Target, UPF0235 protein DDZ37_03685 from Spirochaetota: MKRSSSQCWVERGTAIVRDDLDAKLRYLGPALRQEKEGTVLAVTVLPHASQNVVAGFRNGRLLVKVSTAPEKGKANEAVLELVAEFLGIAPSALRLLRGQTSRNKFILLQRIG

Starting design, a 79-residue minibinder: SPKVEEFVREGKEYVKELKKAENPEEGFLSAYRRLKSTMERLHAELKSEGDIEAAREVLFEYFQVSNELKKILREKLAQ

Modelled complex:
Amino acid sequence: MKRSSSQCWVERGTAIVRDDLDAKLRYLGPALRQEKEGTVLAVTVLPHASQNVVAGFRNGRLLVKVSTAPEKGKANEAVLELVAEFLGIAPSALRLLRGQTSRNKFILLQRIG
Amino acid sequence: SPKVEEFVREGKEYVKELKKAENPEEGFLSAYRRLKSTMERLHAELKSEGDIEAAREVLFEYFQVSNELKKILREKLAQ
Repeated sequence: MKRSSSQCWVERGTAIVRDDLDAKLRYLGPALRQEKEGTVLAVTVLPHASQNVVAGFRNGRLLVKVSTAPEKGKANEAVLELVAEFLGIAPSALRLLRGQTSRNKFILLQRIG
Repeated sequence: SPKVEEFVREGKEYVKELKKAENPEEGFLSAYRRLKSTMERLHAELKSEGDIEAAREVLFEYFQVSNELKKILREKLAQ
């Protein structure tokens, strides 16, 4: 199955994709930190959601809801997927730096611009 | 914030315009460009006023309206 709308989007939507990413990084502002490894995003994970969803911004951190316990490996994978989807980038552009067993996670943005 | 309310109101109008558009792709690009322009203006104004929370709200609302425009475009292209 071809992503026919996505091929059209790639050719005409390159500027839209970049504009959206720029706006999302501006939204995330206080949750972004410059560290030795690069740009790091601070995330708070809330458990017991019916779905995995980016829920907003709170207390200088991106708020993410997941259905699994935040200290489990499944939660980490879900969080990386959600953040990648929110930013419109490949999950391989993200790496969990800290908080593998914590609700408070820190994600490295490896190659976003 | 009156500027956040203005943005929400304008976003709703852009959604309505896209729903009526004869050419969905041209309608989408027109609505998207105006939405982005309005967001940039209001975000800059709110930042210059020191209202950082409202500026962030404009960005969040921008994502919601942008996603709605994309959803409408997909629906129209799918018939």

The site is a largely helical surface, met by the binder's second and third helices. Binder Tyr32, Tyr62 and Lys70 make polar contacts with target Asp20, while binder Arg56, Leu59, Phe60 and Phe63 gather around target Tyr27. Binder Glu25 and Glu40 form salt bridges with target Arg12 and Arg26, respectively. All structures and binding effects here are computed, so experiments might show something different.

Each trial mutates the incumbent, the best design so far, and its mutations carry forward only if the variant replaces it.

Problem 1. Can H43Y with L59F be regarded as beneficial for engaging the target?

Solution. No, the pair is predicted to be detrimental. In the incumbent, binder His43 on helix 2 hydrogen-bonds to target Arg26, and Leu59 on helix 3 rests against target Arg26 and Tyr27. Two larger rings may crowd this patch, but the variant cannot be placed reliably, so its contacts are unknown.

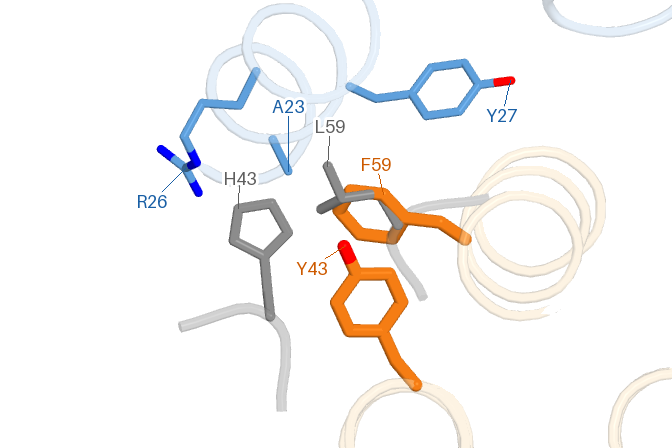
L59F and H43Y, with old side chains in gray, new ones in orange, and target Ala23, Arg26 and Tyr27 in blue. Only one of the repeated predictions is pictured each time, with dashes for its possible hydrogen bonds; the text goes by what most predictions agree on, which may be fewer bonds.

Problem 2. Should we worry that F28I with L59I might wreck binding?

Solution. Yes, binding is predicted to worsen. Binder Phe28 on helix 2 grazes target Trp9 and Ile16, whereas Ile28 makes no lasting contact. Ile59 keeps target Tyr27 but loses Arg26. Elsewhere some contacts form, but binder His43 and Arg56 lose their hydrogen bonds to the target. Isoleucine's shorter reach may be the difficulty at either position.

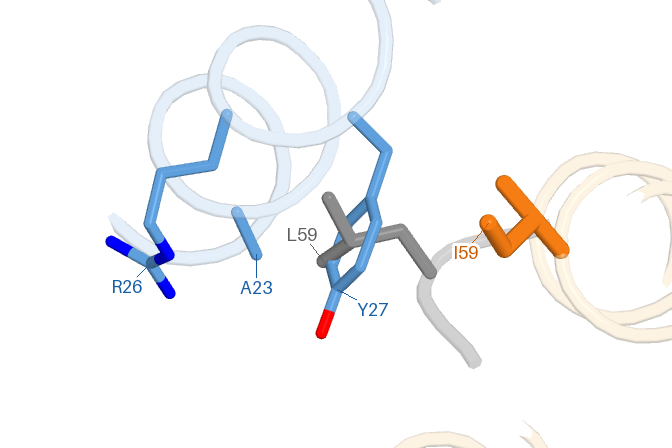
L59I beside target Ala23, Arg26 and Tyr27.

Problem 3. What is the verdict on H43R, L59F and F63M?

Solution. Strongly detrimental, by prediction. The incumbent's Phe63 on helix 3 nestles among target Ala23, Lys24, Tyr27 and Phe86, where flexible methionine may be a poor substitute for a ring. However, the other mutations alter contacts with target Arg26, and no dependable complex emerges to show which change matters.

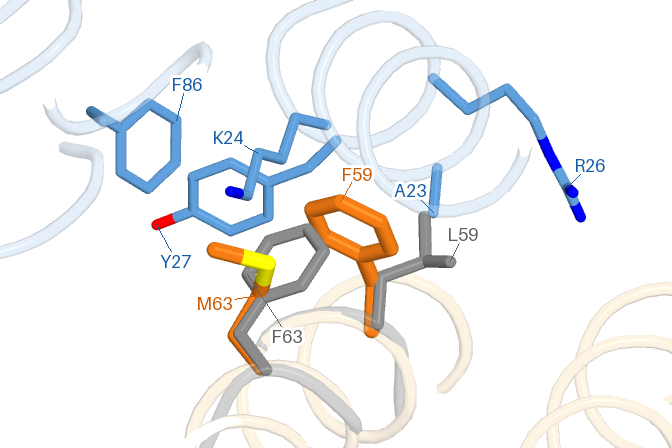
F63M and L59F, laid onto the incumbent's pose, with target Ala23, Lys24, Arg26, Tyr27 and Phe86.

Problem 4. Are F28Y, Y62E and S66R together deleterious to binding?

Solution. Yes, severely so in the model. Binder Tyr62 on helix 3 hydrogen-bonds to target Asp20 and leans on Ala23, while Phe28 and Ser66 only brush the target. Glutamate at 62 could repel Asp20, although the variant's placement is too uncertain to confirm this.

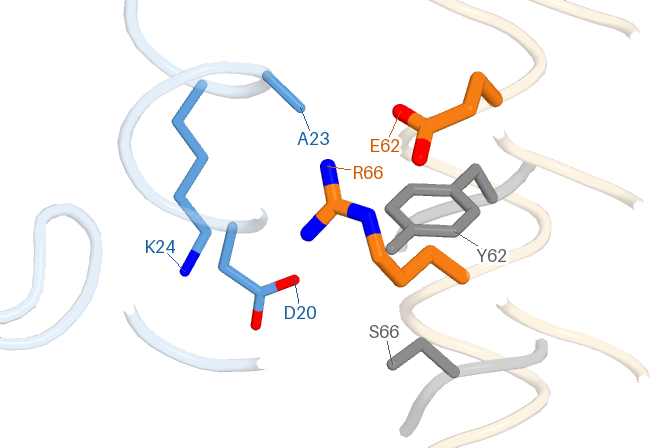
S66R and Y62E near target Asp20, Ala23 and Lys24.

Problem 5. Can K36G, L59F and K70R be considered beneficial?

Solution. No, they are predicted to be highly detrimental, and the model finds no convincing arrangement. In the incumbent, Lys36 lies against target Asp19 and Lys70 pairs with target Asp20. Arginine preserves the charge, but glycine removes a side chain and may loosen helix 2. L59F again accompanies a loss, without being tested alone.

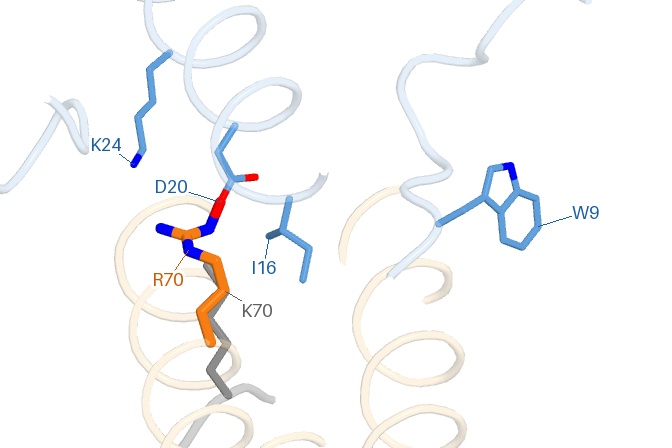
K70R with target Trp9, Ile16, Asp20 and Lys24.

Problem 6. Is there reason to fear for binding with E25W and M39Q?

Solution. Yes, it is expected to worsen greatly. On binder helix 2, Glu25 pairs with target Arg12, and Met39 skims target Ala23 and Arg26. Tryptophan cannot keep that salt bridge, which may contribute, but the new contacts cannot be established.

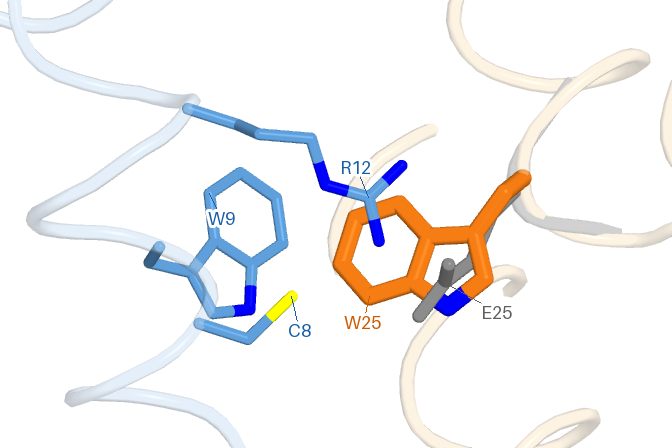
E25W, laid onto the incumbent's pose, near target Cys8, Trp9 and Arg12.

Problem 7. What is the verdict on R56W with F63W?

Solution. Very detrimental, as computed. Binder Arg56 on helix 3 hydrogen-bonds to the backbone of target Tyr27 and lies along Tyr27, Pro30 and Phe57. Tryptophan would struggle to copy that geometry, and may also be too large for the niche of binder Phe63. Without a trustworthy structure, both ideas remain inferences.

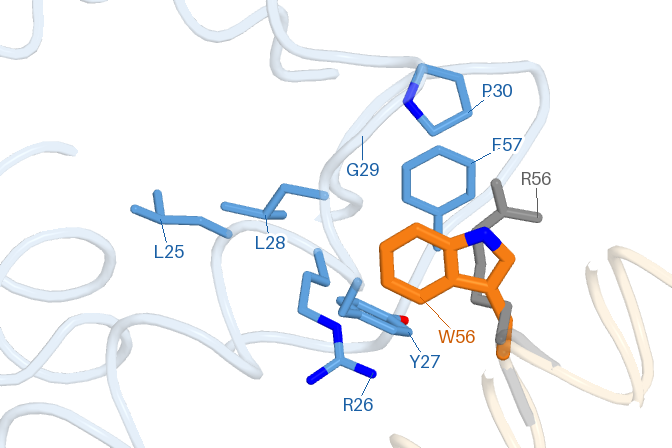
R56W, laid onto the incumbent's pose, with target residues including Tyr27, Pro30 and Phe57.

Problem 8. Is the combination of A31I, Y32K and L59E deleterious to binding?

Solution. No; it is predicted to be highly advantageous, and the variant becomes the incumbent. On helix 2, Lys32 keeps tyrosine's contact with target Ile16 and replaces its hydrogen bond to Asp20 with a salt bridge. Glu59 retains target Tyr27 but not Arg26, and position 31 has no stable target contact before or after.

Binder Lys36, Glu40 and His43 let go of target Asp19 and Arg26. Meanwhile, binder Phe60 reaches target Ala55, and binder Asn67 hydrogen-bonds to target Lys24 and the Phe86 backbone. This shift may underlie the gain, though no single mutation can be credited.

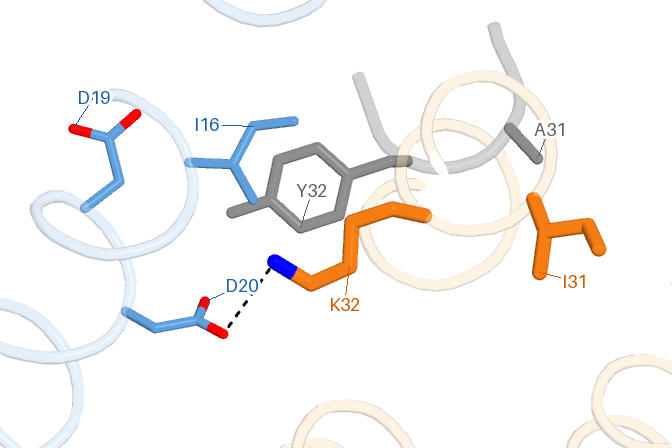
Y32K and A31I with target Ile16, Asp19 and Asp20.

Problem 9. Can K19E with K32Y be regarded as beneficial?

Solution. Yes, the pair is predicted to be beneficial, and both mutations carry forward. Restored Tyr32 lies against target Ile16 and Asp20, trading the salt bridge for a hydrogen bond. Binder Leu29 gains contact with target Arg12, although binder Arg33 brings a like charge near it. Position 19, on binder helix 1, stays off the interface. The result suggests that Lys32 is not essential to the previous gain.

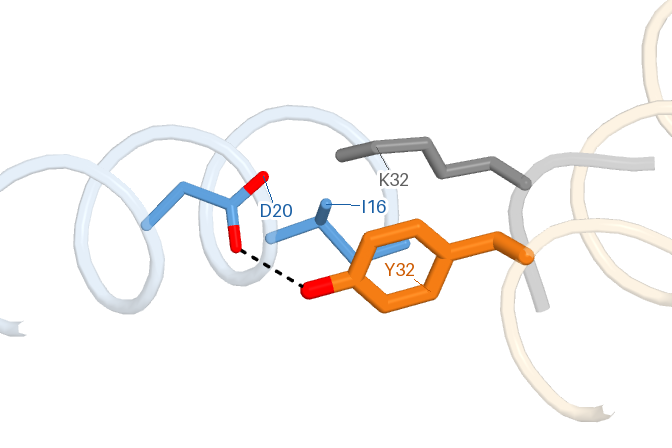
K32Y beside target Ile16 and Asp20.

Problem 10. Should we worry that E49L with K70F might spoil binding?

Solution. No, the pair is predicted to enhance it, giving a new incumbent. Binder Lys70 on helix 3 pairs with target Asp20 but also sits near the positive target Lys24. Phe70 instead presses against Ile16 and Asp20, plausibly burying more surface while relieving repulsion. Binder Leu77 gains target Trp9, and Tyr32 loses Asp20. Position 49 on helix 2 makes no persistent contact, but could act indirectly.

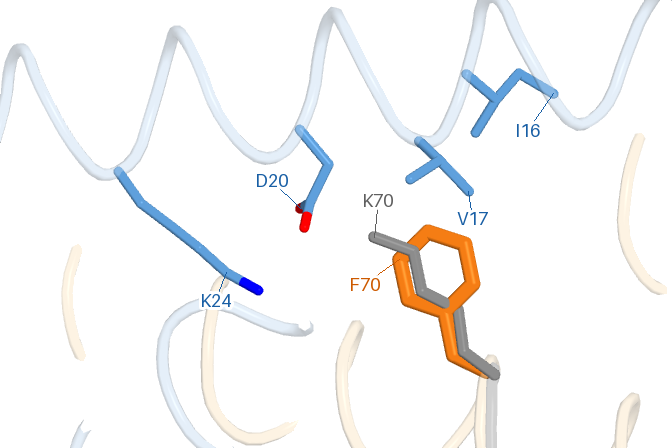
K70F with target Ile16, Val17, Asp20 and Lys24.

Problem 11. What is the verdict on Y32L with F70I?

Solution. Strongly detrimental, the model predicts. Both of the incumbent's rings rest on target Ile16. Leu32 now only grazes it, and Ile70 merely brushes target Asp20. The replacements are hydrophobic, so size and shape seem to matter at one or both positions.

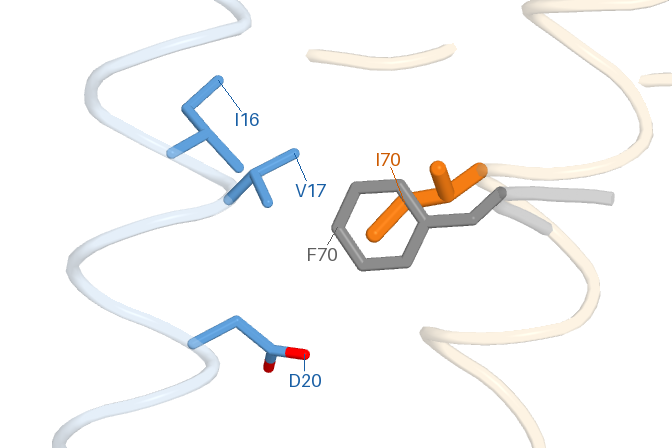
F70I near target Ile16, Val17 and Asp20.

Problem 12. Is E10I with L49Q deleterious to binding?

Solution. No, it is predicted to be neutral, and the incumbent stays. Neither binder position, on helices 1 and 2 respectively, holds the target before or after. A new hydrogen bond from binder Ser66 to target Asp20 brings no evident benefit.

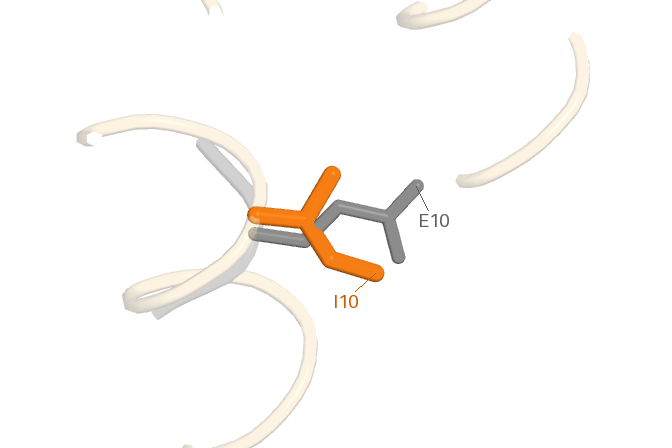
E10I, with no target residue close enough to draw.

Problem 13. Can I31A with F70R be counted as beneficial?

Solution. No, the computed effect is detrimental. Arg70 gives up the ring's packing against target Ile16 and Asp20 and scarcely reaches Val17, while binder Leu77 loses target Trp9. Binder Tyr32, Tyr62 and Ser66 gain hydrogen bonds to Asp20, apparently without making up the loss. Position 31 remains off the interface, though shrinking it could alter the binder's own packing.

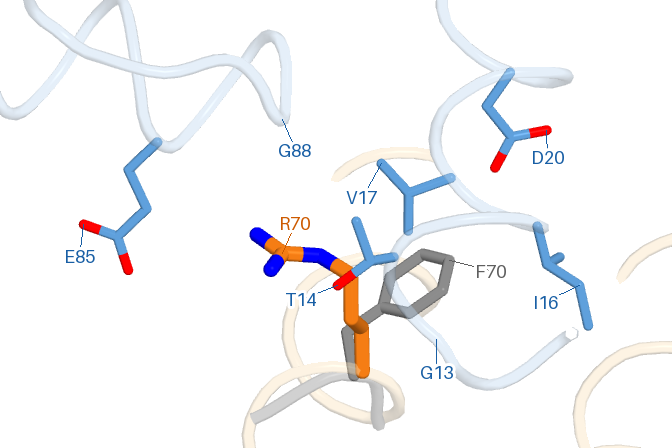
F70R with target residues including Ile16, Val17 and Asp20.

Problem 14. Are L29F and S66V cause for concern?

Solution. Yes, binding is predicted to worsen sharply. The binder sits differently: Leu29 on helix 2 touches target Trp9 and Arg12, whereas Phe29 lands on target Tyr27, Val54, Ala55, Gly56 and Phe86. Val66 loses serine's light touch on target Asp20. The added ring may encourage a competing arrangement, although its effect is not isolated.

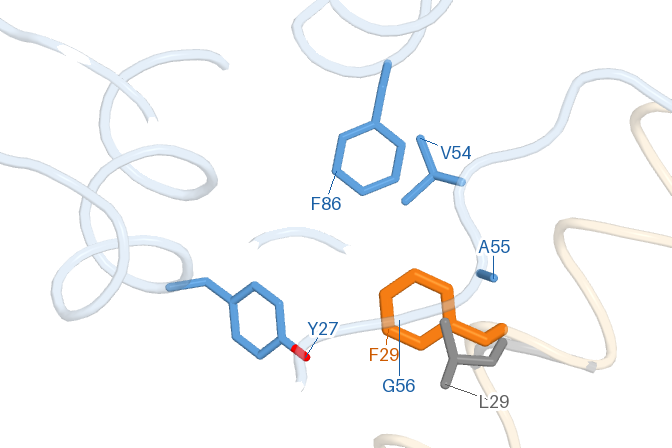
L29F, with the incumbent laid onto the variant's pose, beside target Tyr27, Val54, Ala55, Gly56 and Phe86.

Problem 15. What is the verdict on L29I, E59N and F70R?

Solution. Highly detrimental, by prediction. Binder Ile29 only skims target Trp9 and Ile16, giving up leucine's firmer contact with Trp9 and Arg12. Asn59 still meets target Tyr27. Arg70 loses the ring's packing and puts positive charge near target Lys24. Poorer packing and repulsion probably outweigh a new hydrogen bond from binder Ser66 to target Asp20.

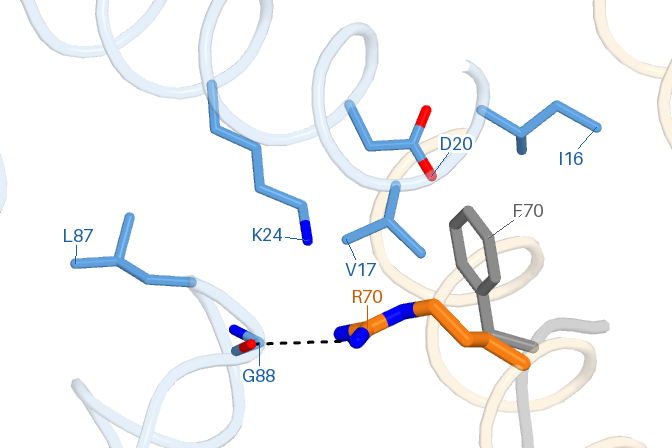
F70R with target residues including Ile16, Asp20 and Lys24.

Problem 16. Is E25V with Q79M deleterious to binding?

Solution. Yes, it is predicted to be very deleterious. The incumbent's Glu25 lies against target Trp9, while Gln79, at the binder's tail, has no regular partner. Short, branched valine may suit this helical position poorly, but the complex is too uncertain for contacts to explain the loss.

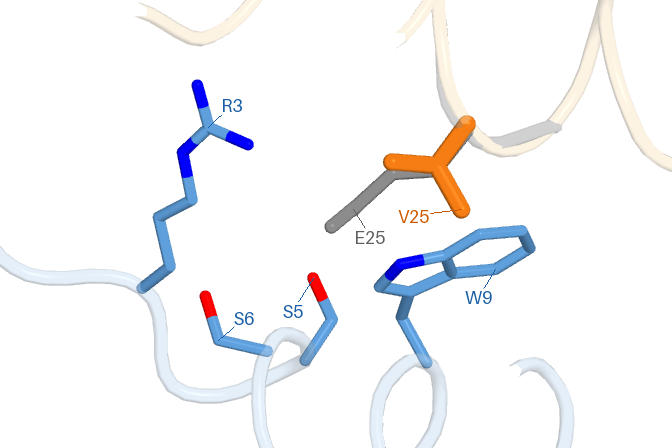
E25V, laid onto the incumbent's pose, near target Arg3, Ser5, Ser6 and Trp9.

The best design overall comes from trial 10 and carries K19E, A31I, E49L, L59E and K70F. Its interface is confidently modelled, and it is predicted to be far better than the start.

Final design: SPKVEEFVREGKEYVKELEKAENPEEGFLSIYRRLKSTMERLHAELKSLGDIEAAREVEFEYFQVSNELFKILREKLAQ

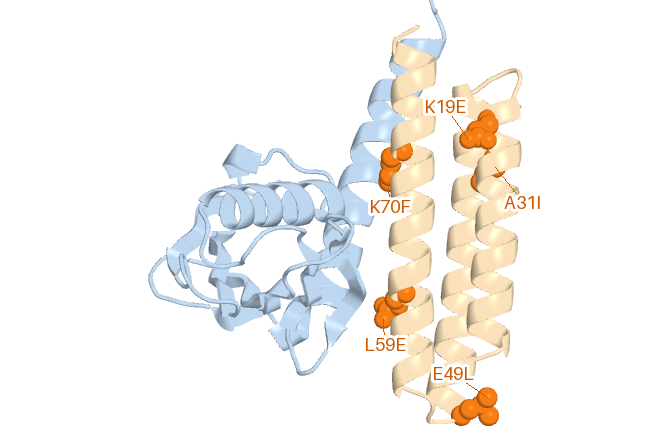
The whole final complex, with the target pale blue, the binder pale orange and side chains that differ from the start as orange spheres.

The predictions favor aromatic and hydrophobic cover over two target patches. At the first, binder Phe60 and Phe63 meet target Tyr27 and Phe86, with Phe60 extending to the strand at Val54 to Gly56. Binder Arg56 and Asn67 add hydrogen bonds to the target backbone, and position 59 accepts glutamate. At the second, binder Phe28, Tyr32 and Phe70 surround target Ile16, while Glu25, Phe28, Leu29, Leu73 and Leu77 enclose target Trp9.

Because mutations always come in groups, advice on single positions is inferred. The predictions favor keeping Glu25, Leu29, Arg56, Tyr62 and Phe63, with rings at 32 and 70. They disfavor phenylalanine at 29 or 59, positive charge at 70 near target Lys24, and giving up packing in exchange for more hydrogen bonds to target Asp20.